# Mutating a helical minibinder against a BFN domain protein

The target was a BFN domain-containing protein from Methanosarcinaceae. Its site was a hydrophobic patch built from helices and strands, bordered by charged and polar side chains. None of these binders was made or assayed; structures and outcomes alike were computed.

Target sequence: MDIDDYEDFEEIYVKDVYIVDVFSDPTPVVLLENLKGEMLPIYIGHLEALSIGNVIKNISPPRPMAHDLMVNIFDRLEIKIEGVMIDDKVDKVYYARLLVRKDNNIMQFDARPSDCIALALRVGAPIRIRKKVLECSEIEMSRLEGARVMNIFG

Starting binder, 68 residues: DKIERVLRREKREKLREDLSSLISTLRFWYEILTEIDRTTGSSDETRRIIKEVRDIINDLEPQLPSIY

The predicted pose of the binder on its target:
């Protein structure tokens, strides 16, 4: 990662996770929001939605969650999650990078936004998004108008 | 009969999605751990954990086609 790229990014926060039902196809969404109130829905998998939802709602599930195990292992191995960069959208796919530190080495790994977000929330790491990616927020939010919204937890 | 078959198919589809998602998460893990082991100095504990993650992936990936 190039340090000079931070100027193209802004901090973004998880506002909610829920299911949207379009054409009888219930699909989970994580909703991100910046300080200006601009919102971006990202479609994610069901297990990732539950993982994110558990953290937002402060729920300790009875089933093992992979992201909880990841955090425990990273902590034991002294691997620190420094942050998440959501830096591109190609077609309808969002791309993210997980920033990781071990000793004095900072590394970045391409990953699904859902995995990055789930980890960042658990360790309190910042999530940043490239300003250009957020430009689609109005159009993406308009696609959810009229959709039935359902709670991820039932 | 038909209703039972539809419900069974829906359960199999959810299992496929869940298993696929878990494998993707574990492979993401594996990539992180192996790169860290390579670049920051290997340790026996890190290599043991990498082996355990790899073994879990190797156990799970062959099961994915049988759920399809």
């Amino acid at each position: 990662m190039d340090i000079d790229d931070y100027e193209d990014f802004e901090e973004i926060y998880v506002k909610d996770v829920y299911i949207v039902d379009v054409f009888s196809d219930p699909t989970p969404v994580v909703l991100l929001e910046n300080l200006k109130g601009e919102m971006l829905p990202i479609y994610i998998g069901h297990l990732e939605a539950l993982s994110i939802g558990n953290v937002i709602k402060n729920i300790s599930p009875p089933r093992p969650m992979a992201h909880d195990l990841m955090v425990n292992i990273f902590d034991r191995l002294e691997i620190k999650i420094e942050g998440v960069m959501i830096d591109d959208k190609v077609d309808k796919v969002y791309y993210a990078r997980l920033l990781v530190r071990k000793d004095n080495n900072i590394m970045q790994f391409d990953a699904r936004p859902s995995d990055c977000i789930a980890l960042a929330l658990r360790v309190g790491a910042p999530i940043r998004i490239r300003k250009k990616v957020l430009e689609c927020s109005e159009i993406e939010m308009s696609r959810l108008e009229g959709a039935r919204v359902m709670n991820i937890f039932g | 009969d038909k209703i039972e078959r539809v419900l069974r198919r829906e359960k199999r589809e959810k299992l496929r999605e869940d298993l696929s998602s878990l494998i993707s998460t574990l492979r993401f893990w594996y990539e992180i751990l192996t790169e860290i082991d390579r670049t920051t100095g290997s340790s026996d504990e890190t290599r043991r954990i990498i082996k355990e993650v790899r073994d879990i992936i190797n156990d799970l990936e062959p099961q994915l086609p049988s759920i399809y």

The binder's first helix supplied most of the interface, placing F28, W29, I32, L33 and I36 against a surface that included target M70, F74, I79 and F109. Binder S21 and T25 made hydrogen bonds at the polar border, while the second helix met target I73, R76 and L77. Each design was made from the best one so far, the incumbent, and compared with it.

## 1. E45->W

Predicted affinity after E45->W stood below that of the starting design. Binder E45, on the second helix, had formed a salt bridge with target R76 and rested against L77. The mutant could not be placed reliably, but tryptophan cannot supply that charge pairing, which was a likely cost.

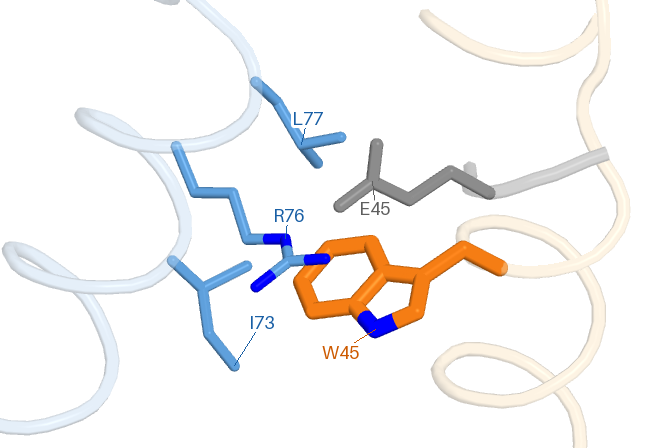
E45->W beside target I73, R76 and L77, with the old side chain gray, the new one orange and target residues blue. Dashes in these pictures mark polar contacts in a single prediction; the text counts only contacts that most of the models share.

## 2. I36->P

With I36->P introduced, the modelled affinity fell sharply. Late in the first helix, binder I36 had nestled against target I79, K102 and M107, and no dependable binding mode emerged for the mutant. Proline lacks the amide hydrogen a helix needs, so it probably distorted this stretch of backbone.

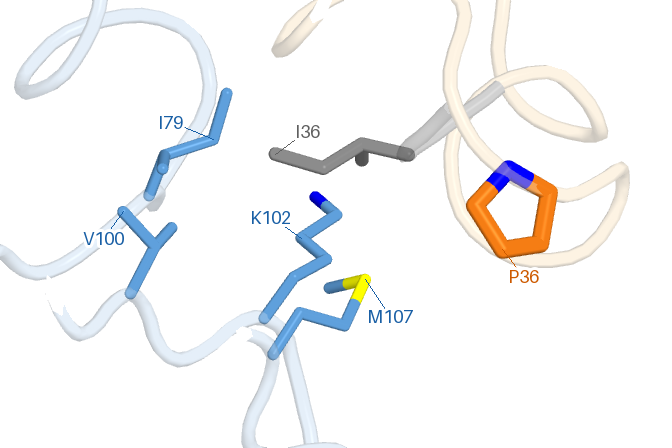
I36->P, overlaid on the earlier design's pose, with target I79, V100, K102 and M107.

## 3. T25->E

In terms of predicted binding, T25->E was a step backward. Binder T25, midway along the first helix, had hydrogen-bonded to target R112 and D115. Where the glutamate would sit was uncertain, though a longer, negative side chain could plausibly have disrupted those bonds and repelled the aspartate.

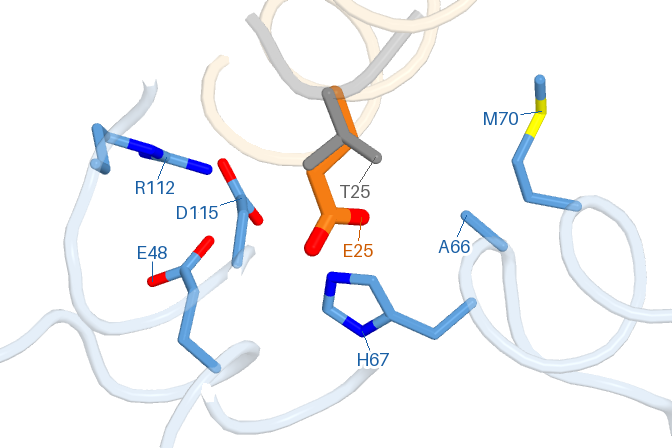
T25->E among target E48, A66, H67, M70, R112 and D115.

## 4. E31->D, L33->K and I49->L

The computed effect of E31->D, L33->K and I49->L on binding was a large reduction. Binder E31 had grazed target F109, while binder L33 and I49 had lain against target F74 and I73, respectively. A lysine charge facing hydrophobic surface was a reasonable suspect, but with three mutations and no trustworthy placement, blame could not be assigned.

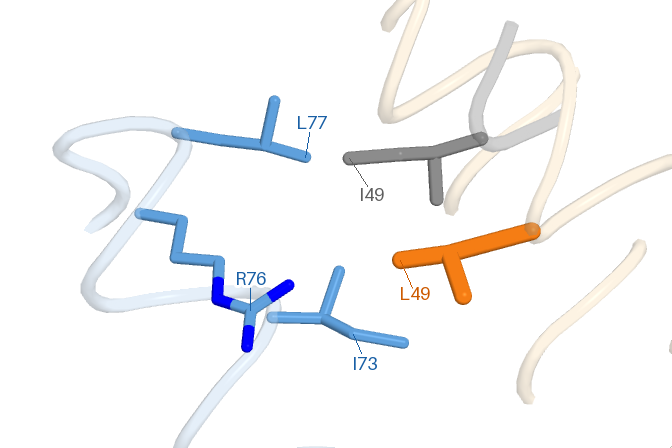
I49->L with target I73, R76 and L77.

## 5. S21->Y

The predicted consequence of S21->Y was weakened binding. Binder S21, in the first helix, had made a hydrogen bond to target E48. The mutant's position remained unresolved; tyrosine retains a hydroxyl, but its bulky ring presumably held that group too far out for the same bond.

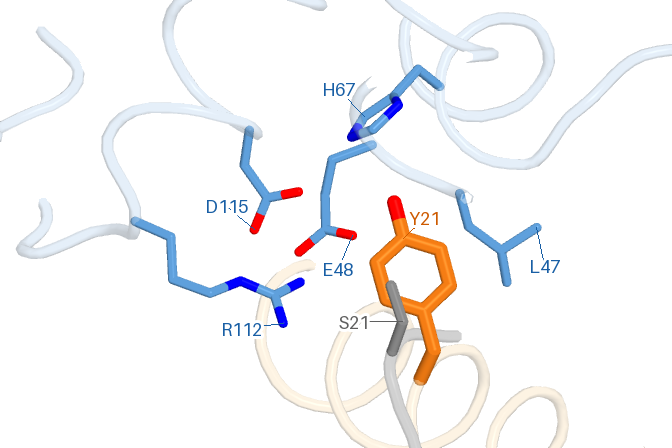
S21->Y with target L47, E48, H67, R112 and D115.

## 6. L22->P

By prediction, L22->P may have made the binder less potent, and the starting design remained the incumbent. Binder L22 had only brushed target A66, leaving little contact to lose. Proline's disruption of the first helix seemed the likelier cause, although there was no reliable complex to inspect.

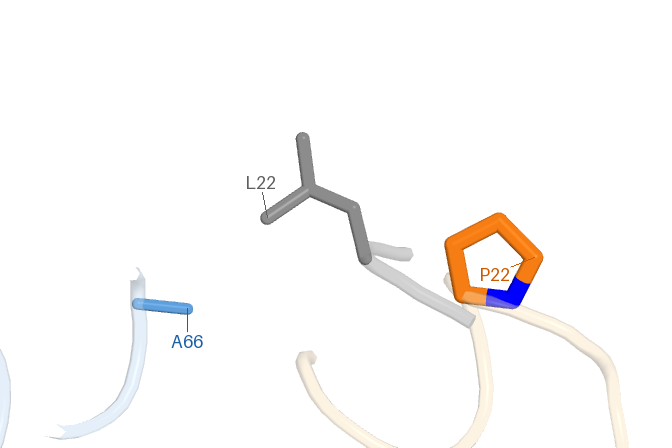
L22->P next to target A66.

## 7. S24->T

Predicted affinity after S24->T stood far above that of the incumbent, and the mutation was carried forward. In the first helix, serine had scarcely reached target R112, whereas threonine packed against it, and neighbouring binder T25 gained packing against target D115. The added methyl group may have tightened the fit across this polar corner.

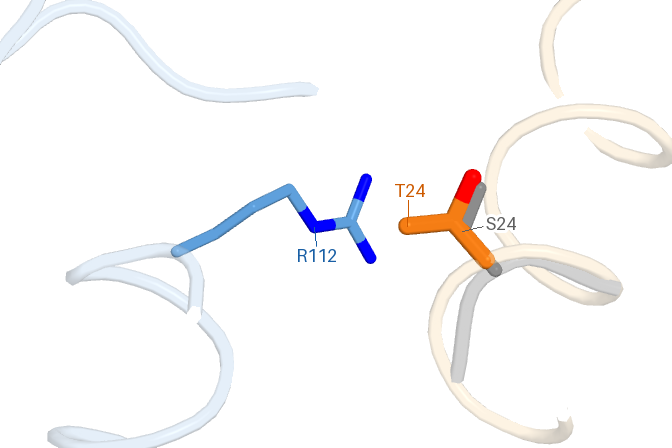
S24->T next to target R112.

## 8. I32->V

With I32->V introduced, the computed affinity dropped steeply, so isoleucine stayed. Both side chains reached from the first helix to target F74 and F109, but in the mutant, binder W29 lost its contact with target F74. Removing a single carbon apparently loosened the surrounding hydrophobic cluster.

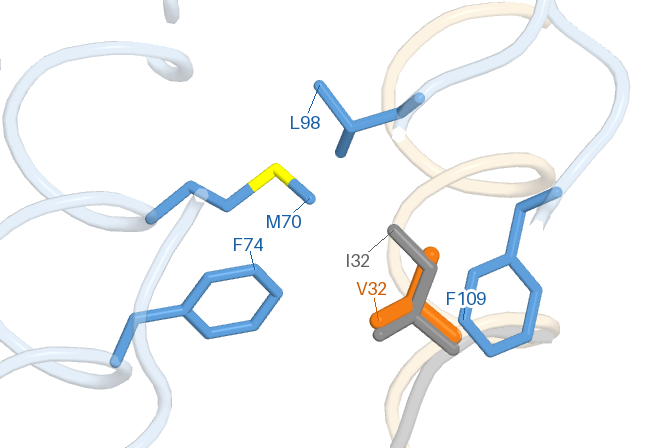
I32->V with target M70, F74, L98 and F109.

## 9. K14->R

For modelled binding, K14->R was an improvement, and this design became the incumbent. The lysine, early in the first helix, had leaned on target H46; arginine kept that contact and added a hydrogen bond to it. The guanidinium group's reach and extra donors probably explained the gain, which came even though binder R48 again lay near the like-charged target R76.

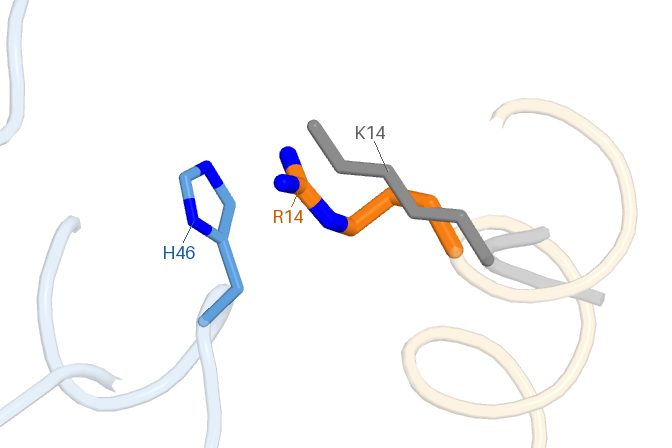
K14->R next to target H46.

## 10. W29->L, I36->V and Y68->N

The joint effect of W29->L, I36->V and Y68->N on predicted binding was an improvement, and all three were kept. Binder W29 had touched target L69, M70, I73 and F74; leucine retained M70 and F74, while binder L33 picked up target I73. Binder V36 preserved the contacts with target I79, K102 and M107, and the binder's terminal residue 68 had no lasting contact in either form. Smaller hydrophobic side chains may have let the first helix seat better, but no mutation could be credited individually.

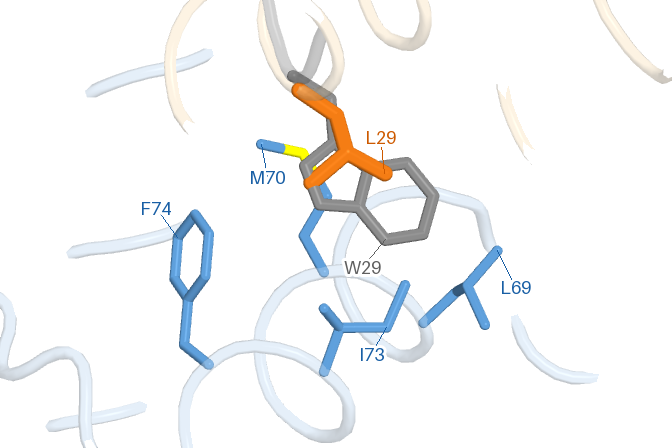
W29->L with target L69, M70, I73 and F74.

## 11. L33->Y

The expected consequence of L33->Y was greatly weakened binding, and leucine was retained. It had contacted target I73, whereas tyrosine also reached F74, L77 and I79. Binder E35 and T39 gained contacts with target M107 and N105, respectively, but binder L29 lost target F74. The larger ring may have displaced its first-helix neighbour, a cost that broader contact did not repay.

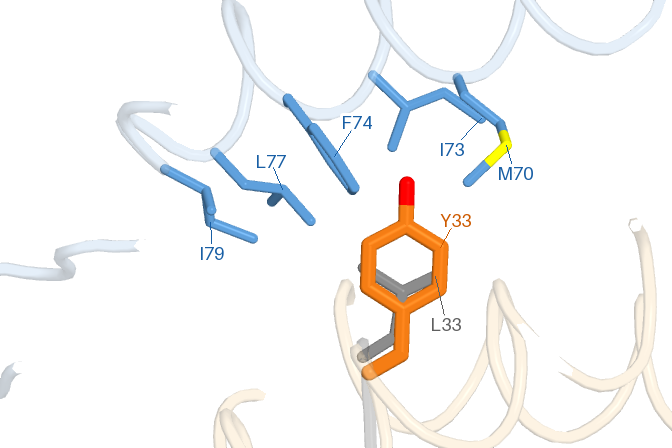
L33->Y with target M70, I73, F74, L77 and I79.

## 12. E31->R

By prediction, E31->R may have left the binder about as potent as the incumbent, which stayed in place. At this first-helix position, glutamate had rested on target F109; arginine instead hydrogen-bonded to the backbone of target D110. One interaction seemed to offset the loss of the other.

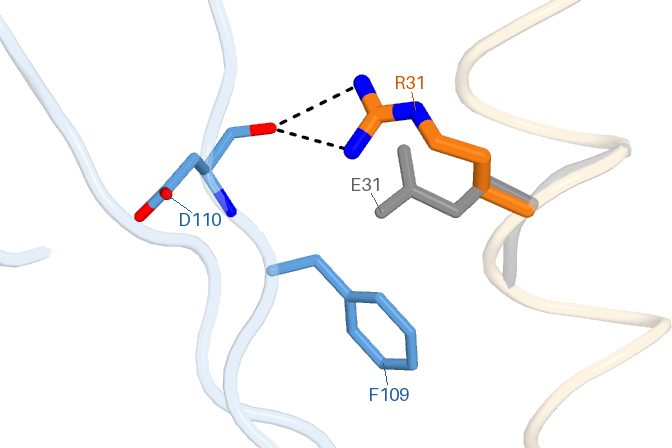
E31->R with target F109 and D110.

## 13. S43->N

Computed affinity after S43->N stood roughly level with that of the incumbent, and the mutation was not kept. Neither residue engaged the target steadily from this binder loop, so exchanging small polar side chains presumably mattered little.

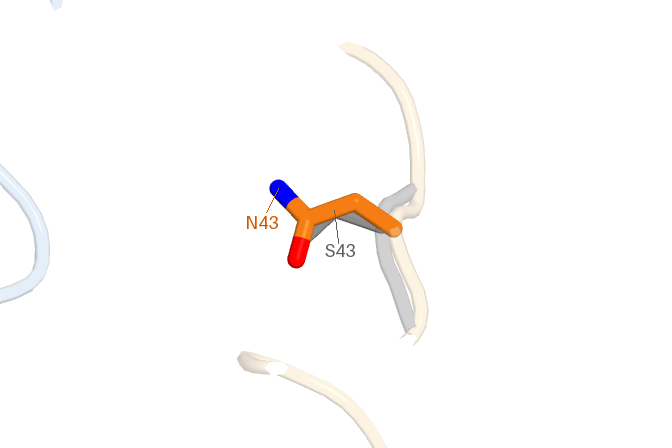
S43->N, with no target residue near enough to draw.

## 14. E61->K

With E61->K introduced, predicted affinity held about steady, leaving the incumbent unchanged. This second-helix position made no persistent target contact before or after, which probably explained why even a charge reversal was tolerated.

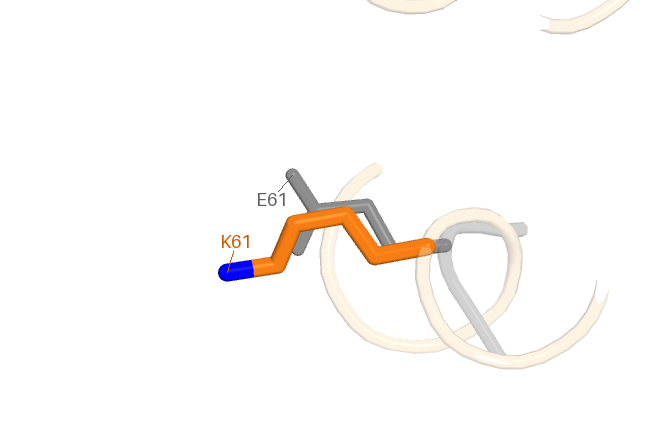
E61->K, with no target residue within drawing range.

## 15. I49->D

In terms of modelled binding, I49->D was neither a clear gain nor a clear loss, and it was not adopted. On the second helix, isoleucine had packed against target I73 and L77; aspartate formed a salt bridge with target R76 instead. At this edge of the patch, charge pairing could apparently replace hydrophobic contact.

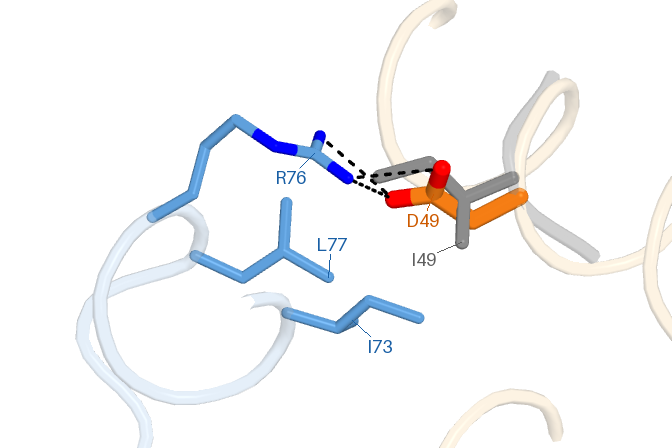
I49->D with target I73, R76 and L77.

## 16. L22->T

The predicted effect of L22->T on binding was essentially neutral, so the incumbent stood. Leucine had skimmed target L47 and A66, and threonine skimmed only L47. Binder E17 gained a hydrogen bond to the backbone of target H46, and binder T25 reached target A66, without evident benefit. This tolerance suggested that the earlier proline had acted through the backbone.

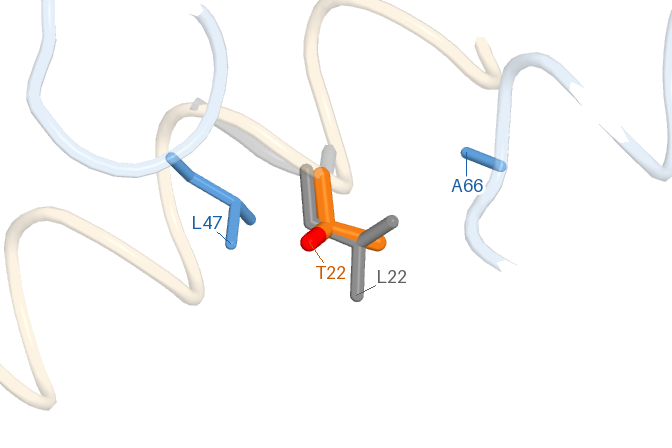
L22->T with target L47 and A66.

## The final design and what the target favored

The best design was the tenth, which carried K14->R, S24->T, W29->L, I36->V and Y68->N and was predicted to bind far better than the start.

Final sequence: DKIERVLRREKRERLREDLSSLITTLRFLYEILTEVDRTTGSSDETRRIIKEVRDIINDLEPQLPSIN

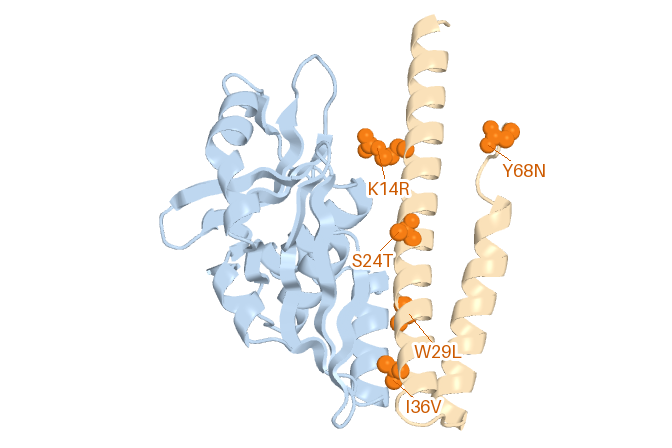
The whole final complex, with the target pale blue, the binder pale orange and side chains that differ from the start as orange spheres.

The predictions favored an unbroken first helix presenting a closely fitted hydrophobic face. Binder F28, never mutated, lay against target M70, L98, F109, A111 and D115, while binder L29, I32, L33 and V36 extended that face. Size mattered in both directions: isoleucine was preferred to valine at binder position 32, and leucine to tyrosine at 33. Both unfavorable swaps separated binder residue 29 from target F74, marking that contact as probably worth protecting.

At the polar border, the predictions favored arginine at binder position 14 for target H46, and compact hydroxyl residues, binder S21, T24 and T25, facing target E48, R112 and D115. On the second helix, they favored glutamate at 45 opposite target R76, while binder position 49 accepted either isoleucine or aspartate. They argued against proline in the first helix, a bulky ring at binder position 21 or 33, glutamate at 25, and trading the acid at 45 for tryptophan.